# Side-chain swaps in a minibinder for ribosomal protein L7ae

The target is 50S ribosomal protein L7ae from Lachnospiraceae.

Target sequence: MRIRKLKSMLGIAAKAGKVESGGFCSENCIKSGKAFLVICAENASDRTKKTFKDMCAFRNVTYREVFDKDTLGHVIGKEERTSVAVKDEKIAAVILSLIDVQ

Starting binder: SSLLEEAREHKKFFKEIIRDLKKAADEGDEEQQEKLRKYEEAFKELLRAYVRRVSGEDPSLARLLFKEVLEEE

Predicted starting complex, target first:
Amino acid sequence: MRIRKLKSMLGIAAKAGKVESGGFCSENCIKSGKAFLVICAENASDRTKKTFKDMCAFRNVTYREVFDKDTLGHVIGKEERTSVAVKDEKIAAVILSLIDVQ
Amino acid sequence: SSLLEEAREHKKFFKEIIRDLKKAADEGDEEQQEKLRKYEEAFKELLRAYVRRVSGEDPSLARLLFKEVLEEE
């Protein structure tokens, strides 16, 4: 299962300063053109998911839903988080491949 | 539980990812080989960013960690 690799990759990216988390910070990342991948928690509200989906689509940013809020926060060394924005194009591509391949 | 141990685990993890990609790659397939090279470069860049962030203003620590994770063999 690629879940262990995905968690580790996100954690390392966060430690390297390549991740923003939280709704406000993730939105700013998308709007400023710094986000290459946004991950929203699977148990985020439908309104939150729609907001991030629409923002990402408008800015041509890749959007995925992975993990619950507790897991998403924990893997990046934080408390619960509804969203994460990856600020590095190459690293976002690697993370995306781990999400999309079983 | 030191930063050195953490750095070693990150390097080991990236080696595992690269190993798995090599198993899937056809040596004659230029597109897959280029993807592999891009991943290797991305991991090196990420490890450099990691080391800079965790070493702070400690040049001896930075030197040790860079050697551990980025030294070629």
């Amino acid at each position: 299962m690629r879940i262990r690799k995905l968690k580790s990759m996100l954690g390392i990216a966060a430690k390297a300063g390549k991740v923003e988390s939280g709704g406000f910070c993730s939105e700013n990342c998308i709007k400023s053109g710094k986000a290459f991948l946004v991950i929203c928690a699977e148990n985020a509200s439908d309104r939150t998911k729609k907001t991030f989906k629409d923002m990402c689509a408008f800015r041509n940013v890749t959007y995925r839903e992975v993990f619950d809020k507790d897991t998403l926060g924990h893997v990046i060394g934080k408390e619960e988080r509804t969203s994460v924005a990856v600020k590095d194009e190459k690293i976002a591509a690697v993370i995306l491949s781990l999400i999309d391949v079983q | 539980s030191s930063l050195l141990e953490e750095a070693r685990e990150h390097k080991k993890f990236f080696k595992e990812i690269i190993r798995d990609l090599k198993k899937a790659a056809d040596e004659g397939d230029e597109e897959q080989q280029e993807k592999l090279r891009k991943y290797e470069e991305a991991f090196k860049e990420l490890l450099r960013a990691y080391v800079r962030r965790v070493s702070g203003e400690d040049p001896s620590l930075a030197r040790l960690l860079f050697k551990e994770v980025l030294e070629e063999e």

Every structure here is a computed model, and every binding outcome is a prediction rather than a measurement.

## 1. Y50F

What does Y50F do to the starting design?

The predicted effect is strongly negative. Tyr50, on the binder's second helix, rests against target Lys15 and Ala16, whereas the mutant cannot be placed reliably. Phenylalanine lacks only the hydroxyl, which suggests that this polar tip matters, although the contacts do not show why.

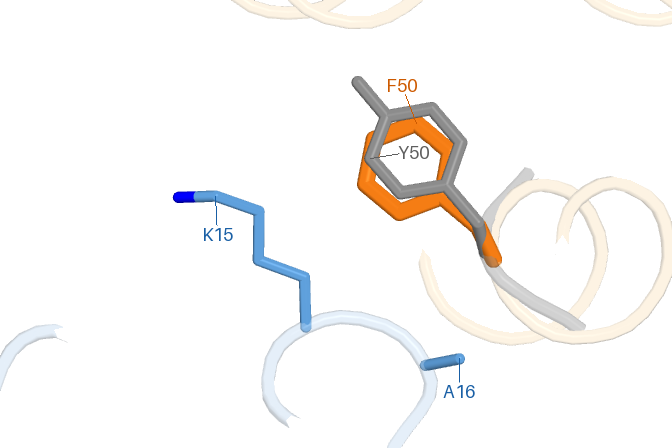
Y50F, with the old side chain in gray, the new one in orange, and target Lys15 and Ala16 in blue. Each close-up shows one of several predicted models, with close polar atoms joined by dashes; the text counts only contacts that most of the models share.

## 2. E41Q and R53T

How does the binder fare with E41Q and R53T, both in helix 2?

It is predicted to bind far worse. Glu41 only grazes target Lys90, while Arg53 lies against target Gly17. Without these charged residues, no dependable complex emerges. Threonine may lack arginine's reach, but either swap could be responsible.

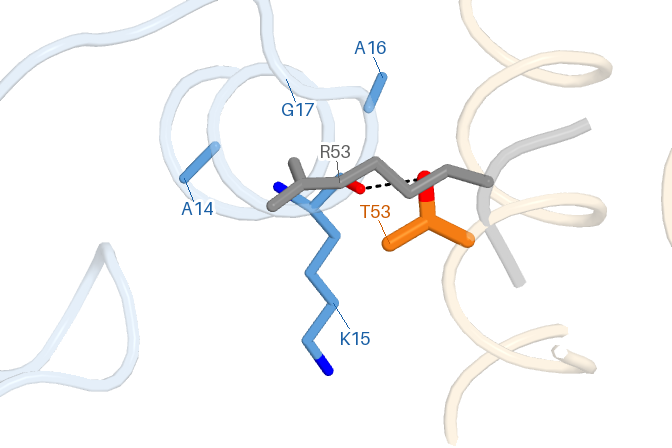
R53T beside target Ala14, Lys15, Ala16 and Gly17.

## 3. E16A and Y39K

What follows from pairing E16A in helix 1 with Y39K in helix 2?

A large predicted loss follows. Glu16 forms a salt bridge with target Arg4, and Tyr39 touches target Val94 and hydrogen-bonds to Ser97. The mutant's placement is uncertain. Removing an acid and adding a base may be unfavorable against this lysine-rich surface.

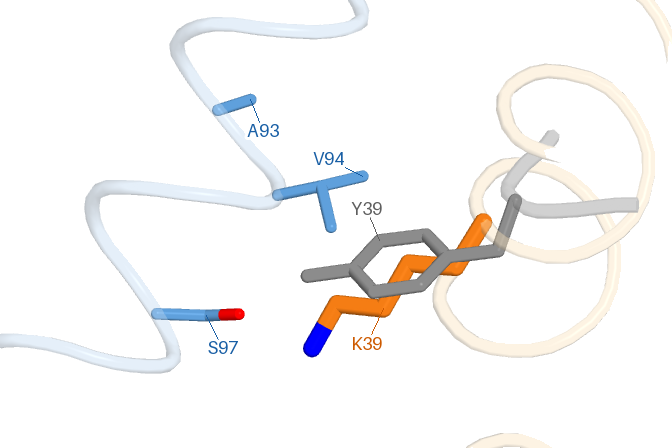
Y39K beside target Ala93, Val94 and Ser97.

## 4. E6M

What is the effect of E6M, early in helix 1?

The swap is predicted to be highly deleterious. Glu6 lies along target Lys15 and pairs with its charge. Methionine is flexible but cannot form that salt bridge, which may explain why the mutant has no convincing bound arrangement.

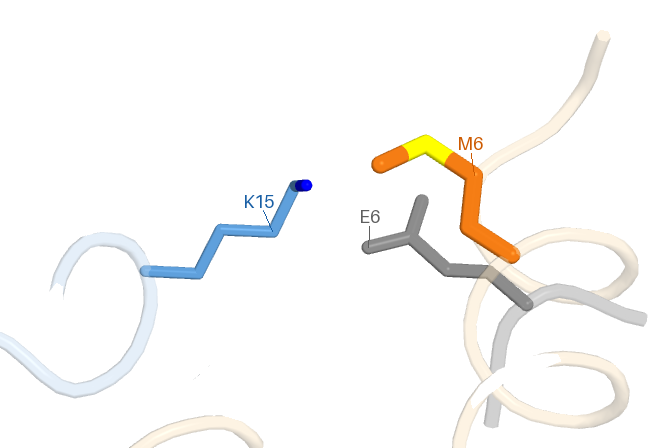
E6M beside target Lys15.

## 5. Y39L

How does Y39L compare with the starting design?

It is predicted to bind much worse. Tyr39 meets target Val94 and Ser97, but the leucine mutant yields no trustworthy complex. A wholly nonpolar side chain may be a poor match for this partly polar spot.

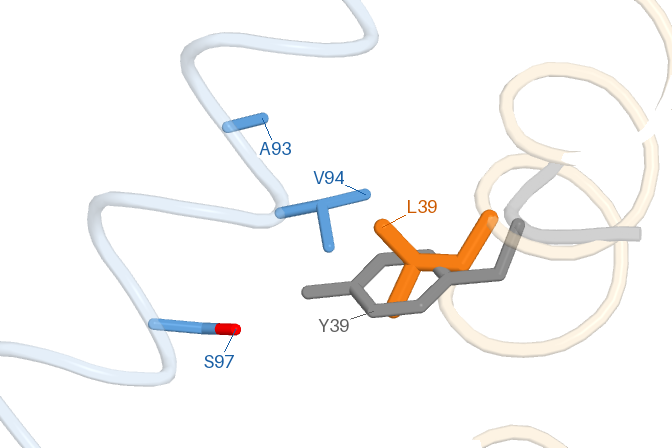
Y39L near target Ala93, Val94 and Ser97.

## 6. F43L

What happens with F43L, in the middle of helix 2?

The predicted effect is positive, and this mutant becomes the working design. Phe43 contacts target Met9 and Val94, while Leu43 keeps only Met9. Binder Tyr39 gains packing against target Ala93 and Ser97, as binder Tyr50 and Arg53 release target Ala16 and Gly17, respectively. The smaller hydrophobic side chain may let the helix settle differently.

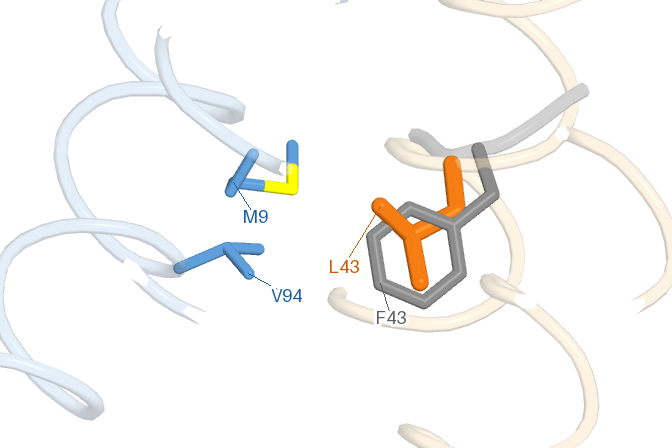
F43L with target Met9 and Val94.

## 7. F13Q and L46I

How does the working design respond to F13Q with L46I?

The predicted loss is large. Phe13, in helix 1, covers target Lys5, Ser8, Met9 and Ile12. Leu46, in helix 2, nestles among target Ile12, Ala13, Ala16 and Ile91. The mutant has no reliable placement, perhaps because of added polarity at 13, altered branching at 46, or both.

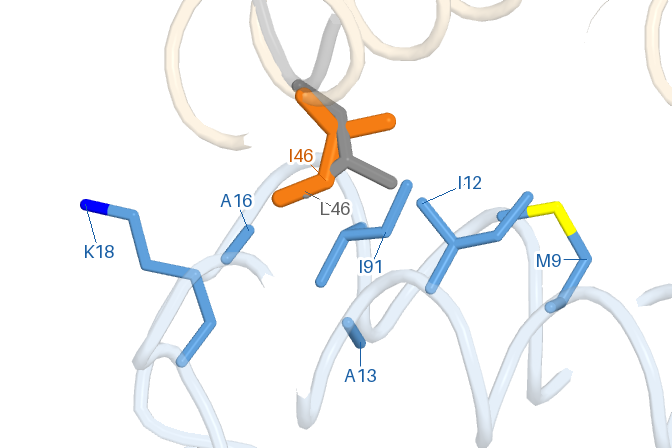
L46I among target Ile12, Ala13, Ala16 and Ile91.

## 8. A49L

Does A49L, in helix 2, make a difference?

It is predicted to be neutral and is not kept. Like alanine, leucine only brushes target Ala16 and Lys18. Elsewhere, binder His10 gains a hydrogen bond to target Ser8, binder Phe13 trades target Met9 and Ile12 for Arg4, and binder Glu6 loses its salt bridge. These shifts may roughly cancel.

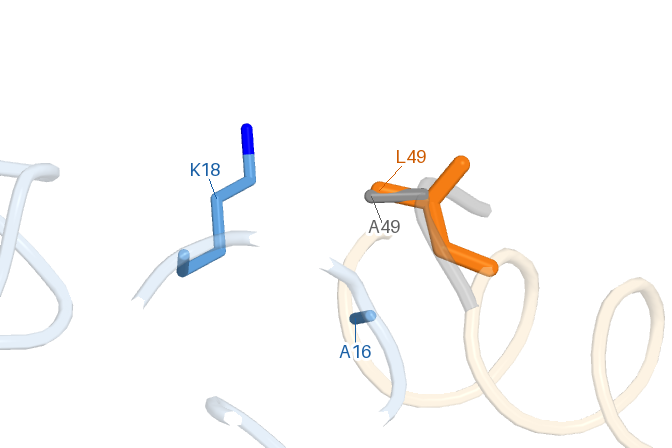
A49L near target Ala16 and Lys18.

## 9. L46W

What comes of L46W?

The mutant is predicted to bind far worse. Leu46 fits among target Ile12, Ala13, Ala16 and Ile91, and with tryptophan the complex is no longer well defined. The double ring is probably too bulky for this hydrophobic hollow.

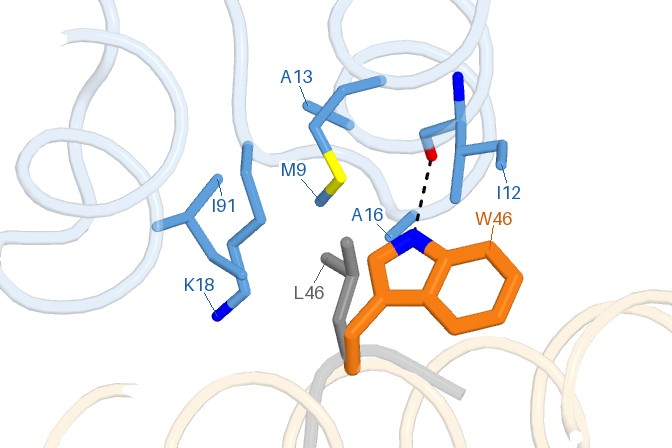
L46W among target Ile12, Ala13, Ala16 and Ile91.

## 10. I17V

What does I17V, in helix 1, do?

It brings a large predicted gain and joins F43L in the working design. Ile17 only skims target Lys5 and Met9, yet the shorter valine packs against both. Binder Asp20 meanwhile exchanges its salt bridge to target Lys5 for packing. Trimming one carbon may allow a closer approach while keeping the position hydrophobic.

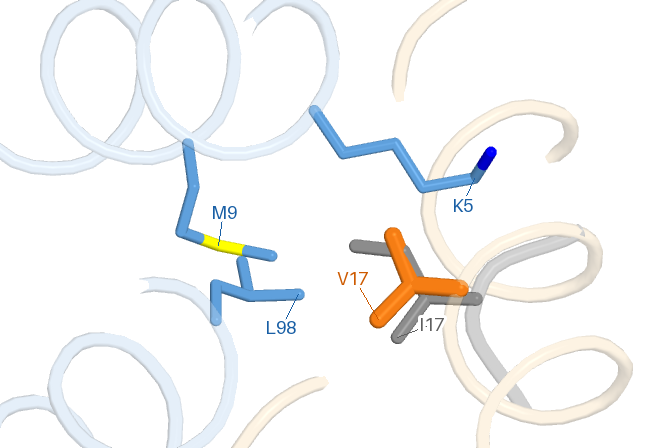
I17V with target Lys5, Met9 and Leu98.

## 11. F13S and Y50T

How do F13S and Y50T act together?

Their predicted effect is strongly negative. Phe13 spans target Lys5, Ser8, Met9 and Ile12, and Tyr50 leans on target Lys15. With small polar residues replacing both rings, the binder's position becomes uncertain, plausibly because both helices give up packing surface at once.

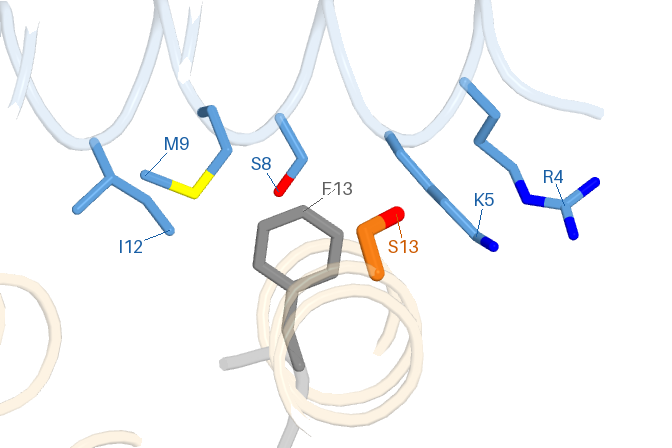
F13S facing target Lys5, Ser8, Met9 and Ile12.

## 12. L21F

What is the result of L21F, late in helix 1?

Predicted binding is about the same, so Leu21 stays. Leucine scarcely reaches target Arg2 and Ser97, whereas phenylalanine rests on Ser97 and Leu98. Binder Tyr39 regains its hydrogen bond, and binder Asp20 moves its salt bridge from target Arg2 to Lys5. Extra contact at this edge apparently adds little.

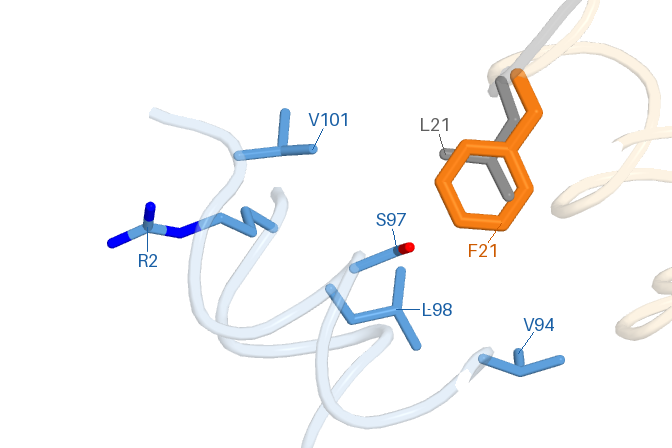
L21F near target Arg2, Ser97 and Leu98.

## 13. L21M and Y39T

Where does combining L21M with Y39T lead?

The pair is predicted to be neutral and is not carried forward. Met21 makes no lasting target contact, and Thr39 holds target Val94 while giving up Ala93 and Ser97. Binder Leu46 picks up target Ile12, possibly compensating. In this setting, position 39 seems not to need a ring.

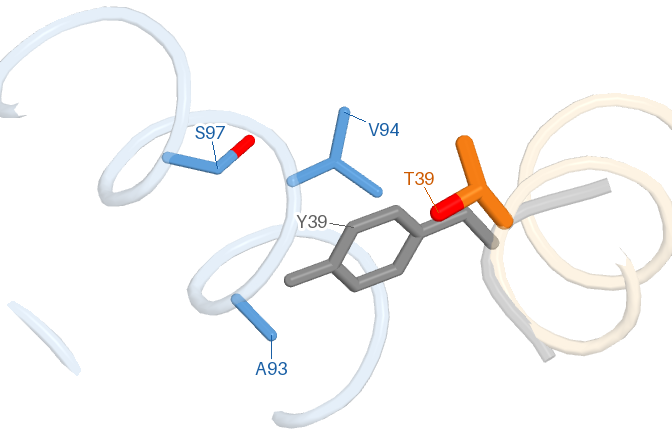
Y39T beside target Ala93, Val94 and Ser97.

## 14. F13L

How does F13L perform alone?

It is predicted to bind worse. Leu13 retains target Lys5 and Ser8 but loses Met9 and Ile12. With no other swap to offset it, that lost hydrophobic contact may account for the decline.

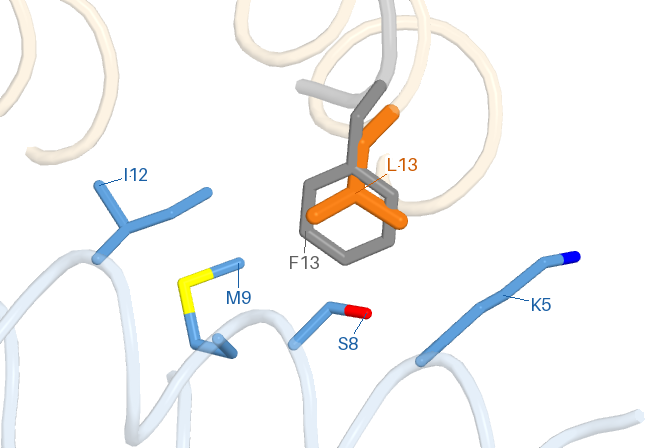
F13L facing target Lys5, Ser8, Met9 and Ile12.

## 15. F14M and L43V

What about F14M in helix 1 with L43V in helix 2?

The predicted effect is negative. Met14 keeps phenylalanine's contacts with target Met9 and Ile12 and adds Ser8, while Val43 moves from target Met9 to Val94. Binder Phe13 and Val17 also lose target Met9. Thinner coverage of that methionine is a possible cause, though neither swap can be singled out.

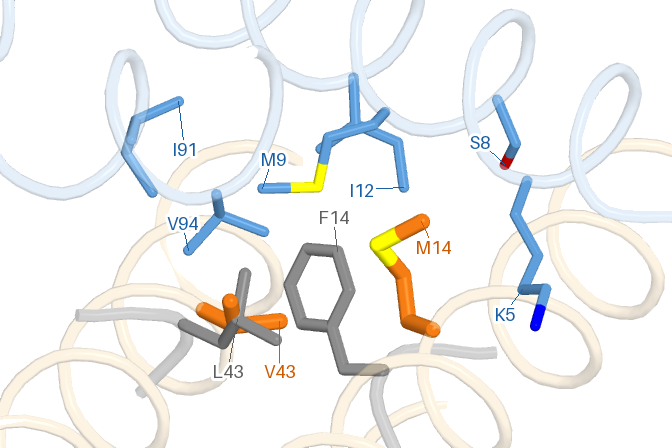
F14M and L43V with target Ser8, Met9, Ile12 and Val94.

## 16. F13W and A42S

What happens when F13W accompanies A42S?

The combination is predicted to be strongly deleterious. Trp13 keeps target Lys5 and Ser8 but leaves Met9 and Ile12 for Met1 and Arg4. Ser42, in helix 2, touches target Lys90 as alanine does. The larger ring may fit poorly, although serine's polarity could also contribute.

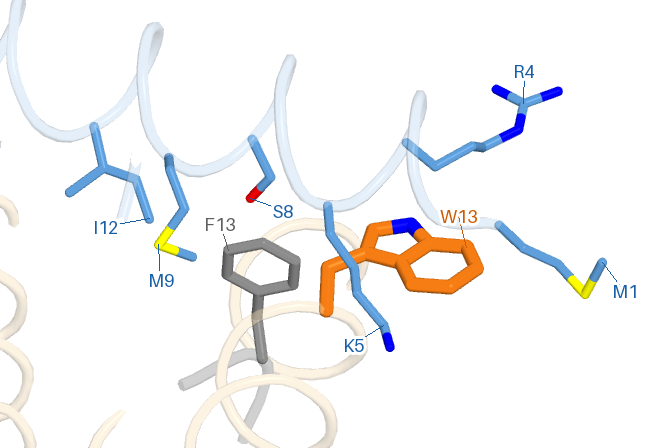
F13W with target Met1, Arg4, Lys5, Ser8, Met9 and Ile12.

## 17. E45N and F66E

How do E45N in helix 2 and F66E in helix 3 affect the binder?

Predicted binding is essentially unchanged, and neither swap is kept. Neither position holds a persistent target contact in the working design or the mutant, which probably explains the tolerance.

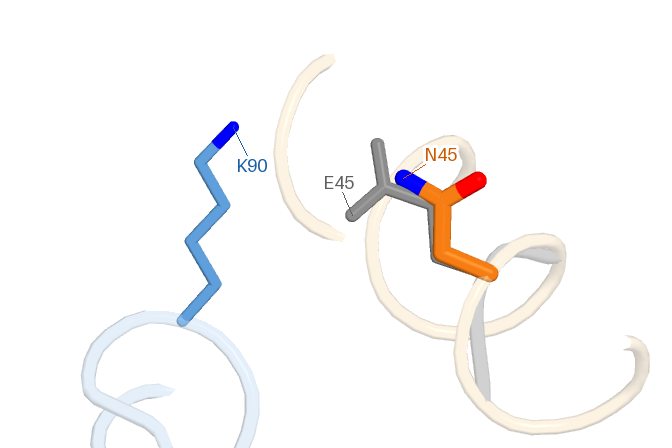
E45N near target Lys90.

## 18. L46F

What does L46F do to the working design?

It causes a large predicted loss. Leu46 here contacts target Ala13, Ala16 and Ile91, while the mutant cannot be positioned with any certainty. As with tryptophan, an aromatic ring seems to be a poor fit for the hollow.

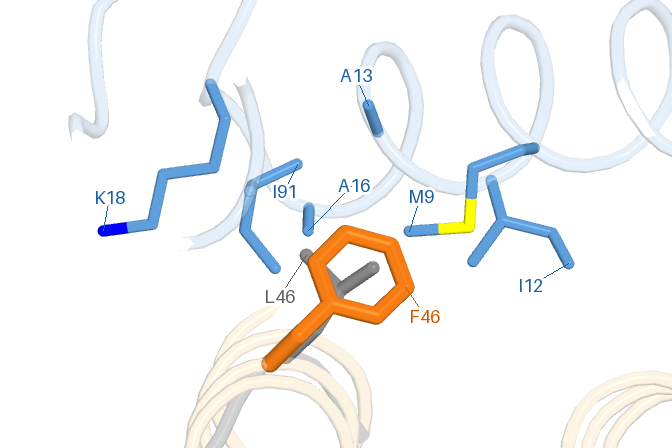
L46F among target Ile12, Ala13, Ala16 and Ile91.

## 19. F13V and Y39R

How does the binder fare with F13V and Y39R?

It is predicted to bind better, and both swaps enter the working design. Val13 keeps target Lys5 and Ser8 but loses Met9 and Ile12, while Arg39 keeps target Ala93 and Val94 but loses Ser97. Binder Glu9 gains a salt bridge to target Arg4 and binder His10 a hydrogen bond to target Ser8, although binder Phe14 loses its packing.

Since F13L sheds the same contacts at position 13 with a predicted loss, the benefit may come from a repositioned helix 1, from arginine's long stem and polar tip, or from both. Neither swap can be credited alone.

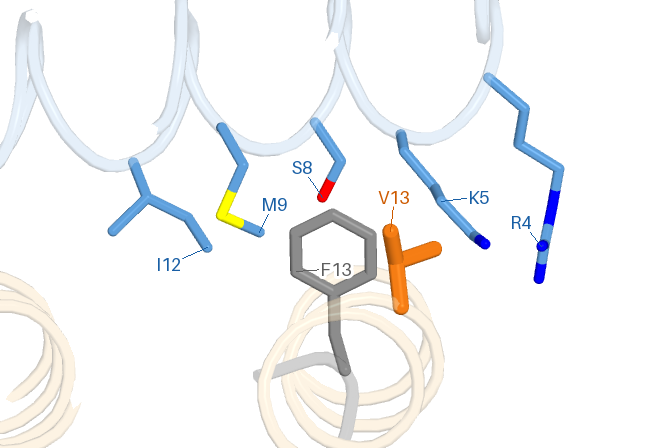
F13V facing target Arg4, Lys5, Ser8, Met9 and Ile12.

## The final design and what the predictions favor

The best design overall carries F13V, I17V, Y39R and F43L, and is predicted to bind far better than the starting binder.

Final sequence: SSLLEEAREHKKVFKEVIRDLKKAADEGDEEQQEKLRKREEALKELLRAYVRRVSGEDPSLARLLFKEVLEEE

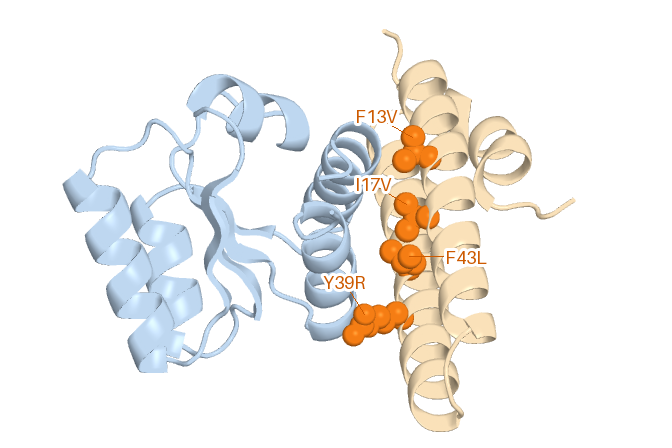
The final complex, with the target in pale blue, the binder in pale orange, and side chains that differ from the start as orange spheres.

The predictions favor modestly sized aliphatic side chains at the center of a two-helix binding face. Binder Val17 meets target Lys5 and Met9, Leu43 ends up against target Ile91 and Val94, and Leu46 fills the hollow around target Ile12, Ala13, Ala16 and Ile91. Binder positions 13 and 39 appear to depend on context, with valine and arginine favored as a pair.

Around that center, the models favor polar partners for a basic target. Binder Glu9 and Glu16 pair with target Arg4, Asp20 with target Lys5, and Glu57 with target Lys15. Binder His10 hydrogen-bonds to target Ser8, and Tyr50 lies against target Ile12 and Lys15.

In the binder, the predictions argue against aromatic rings at 46, removing the hydroxyl of Tyr50, replacing Glu6 with methionine, and introducing leucine alone at 13 or 39. Added bulk at 21 or 49 brings no predicted gain.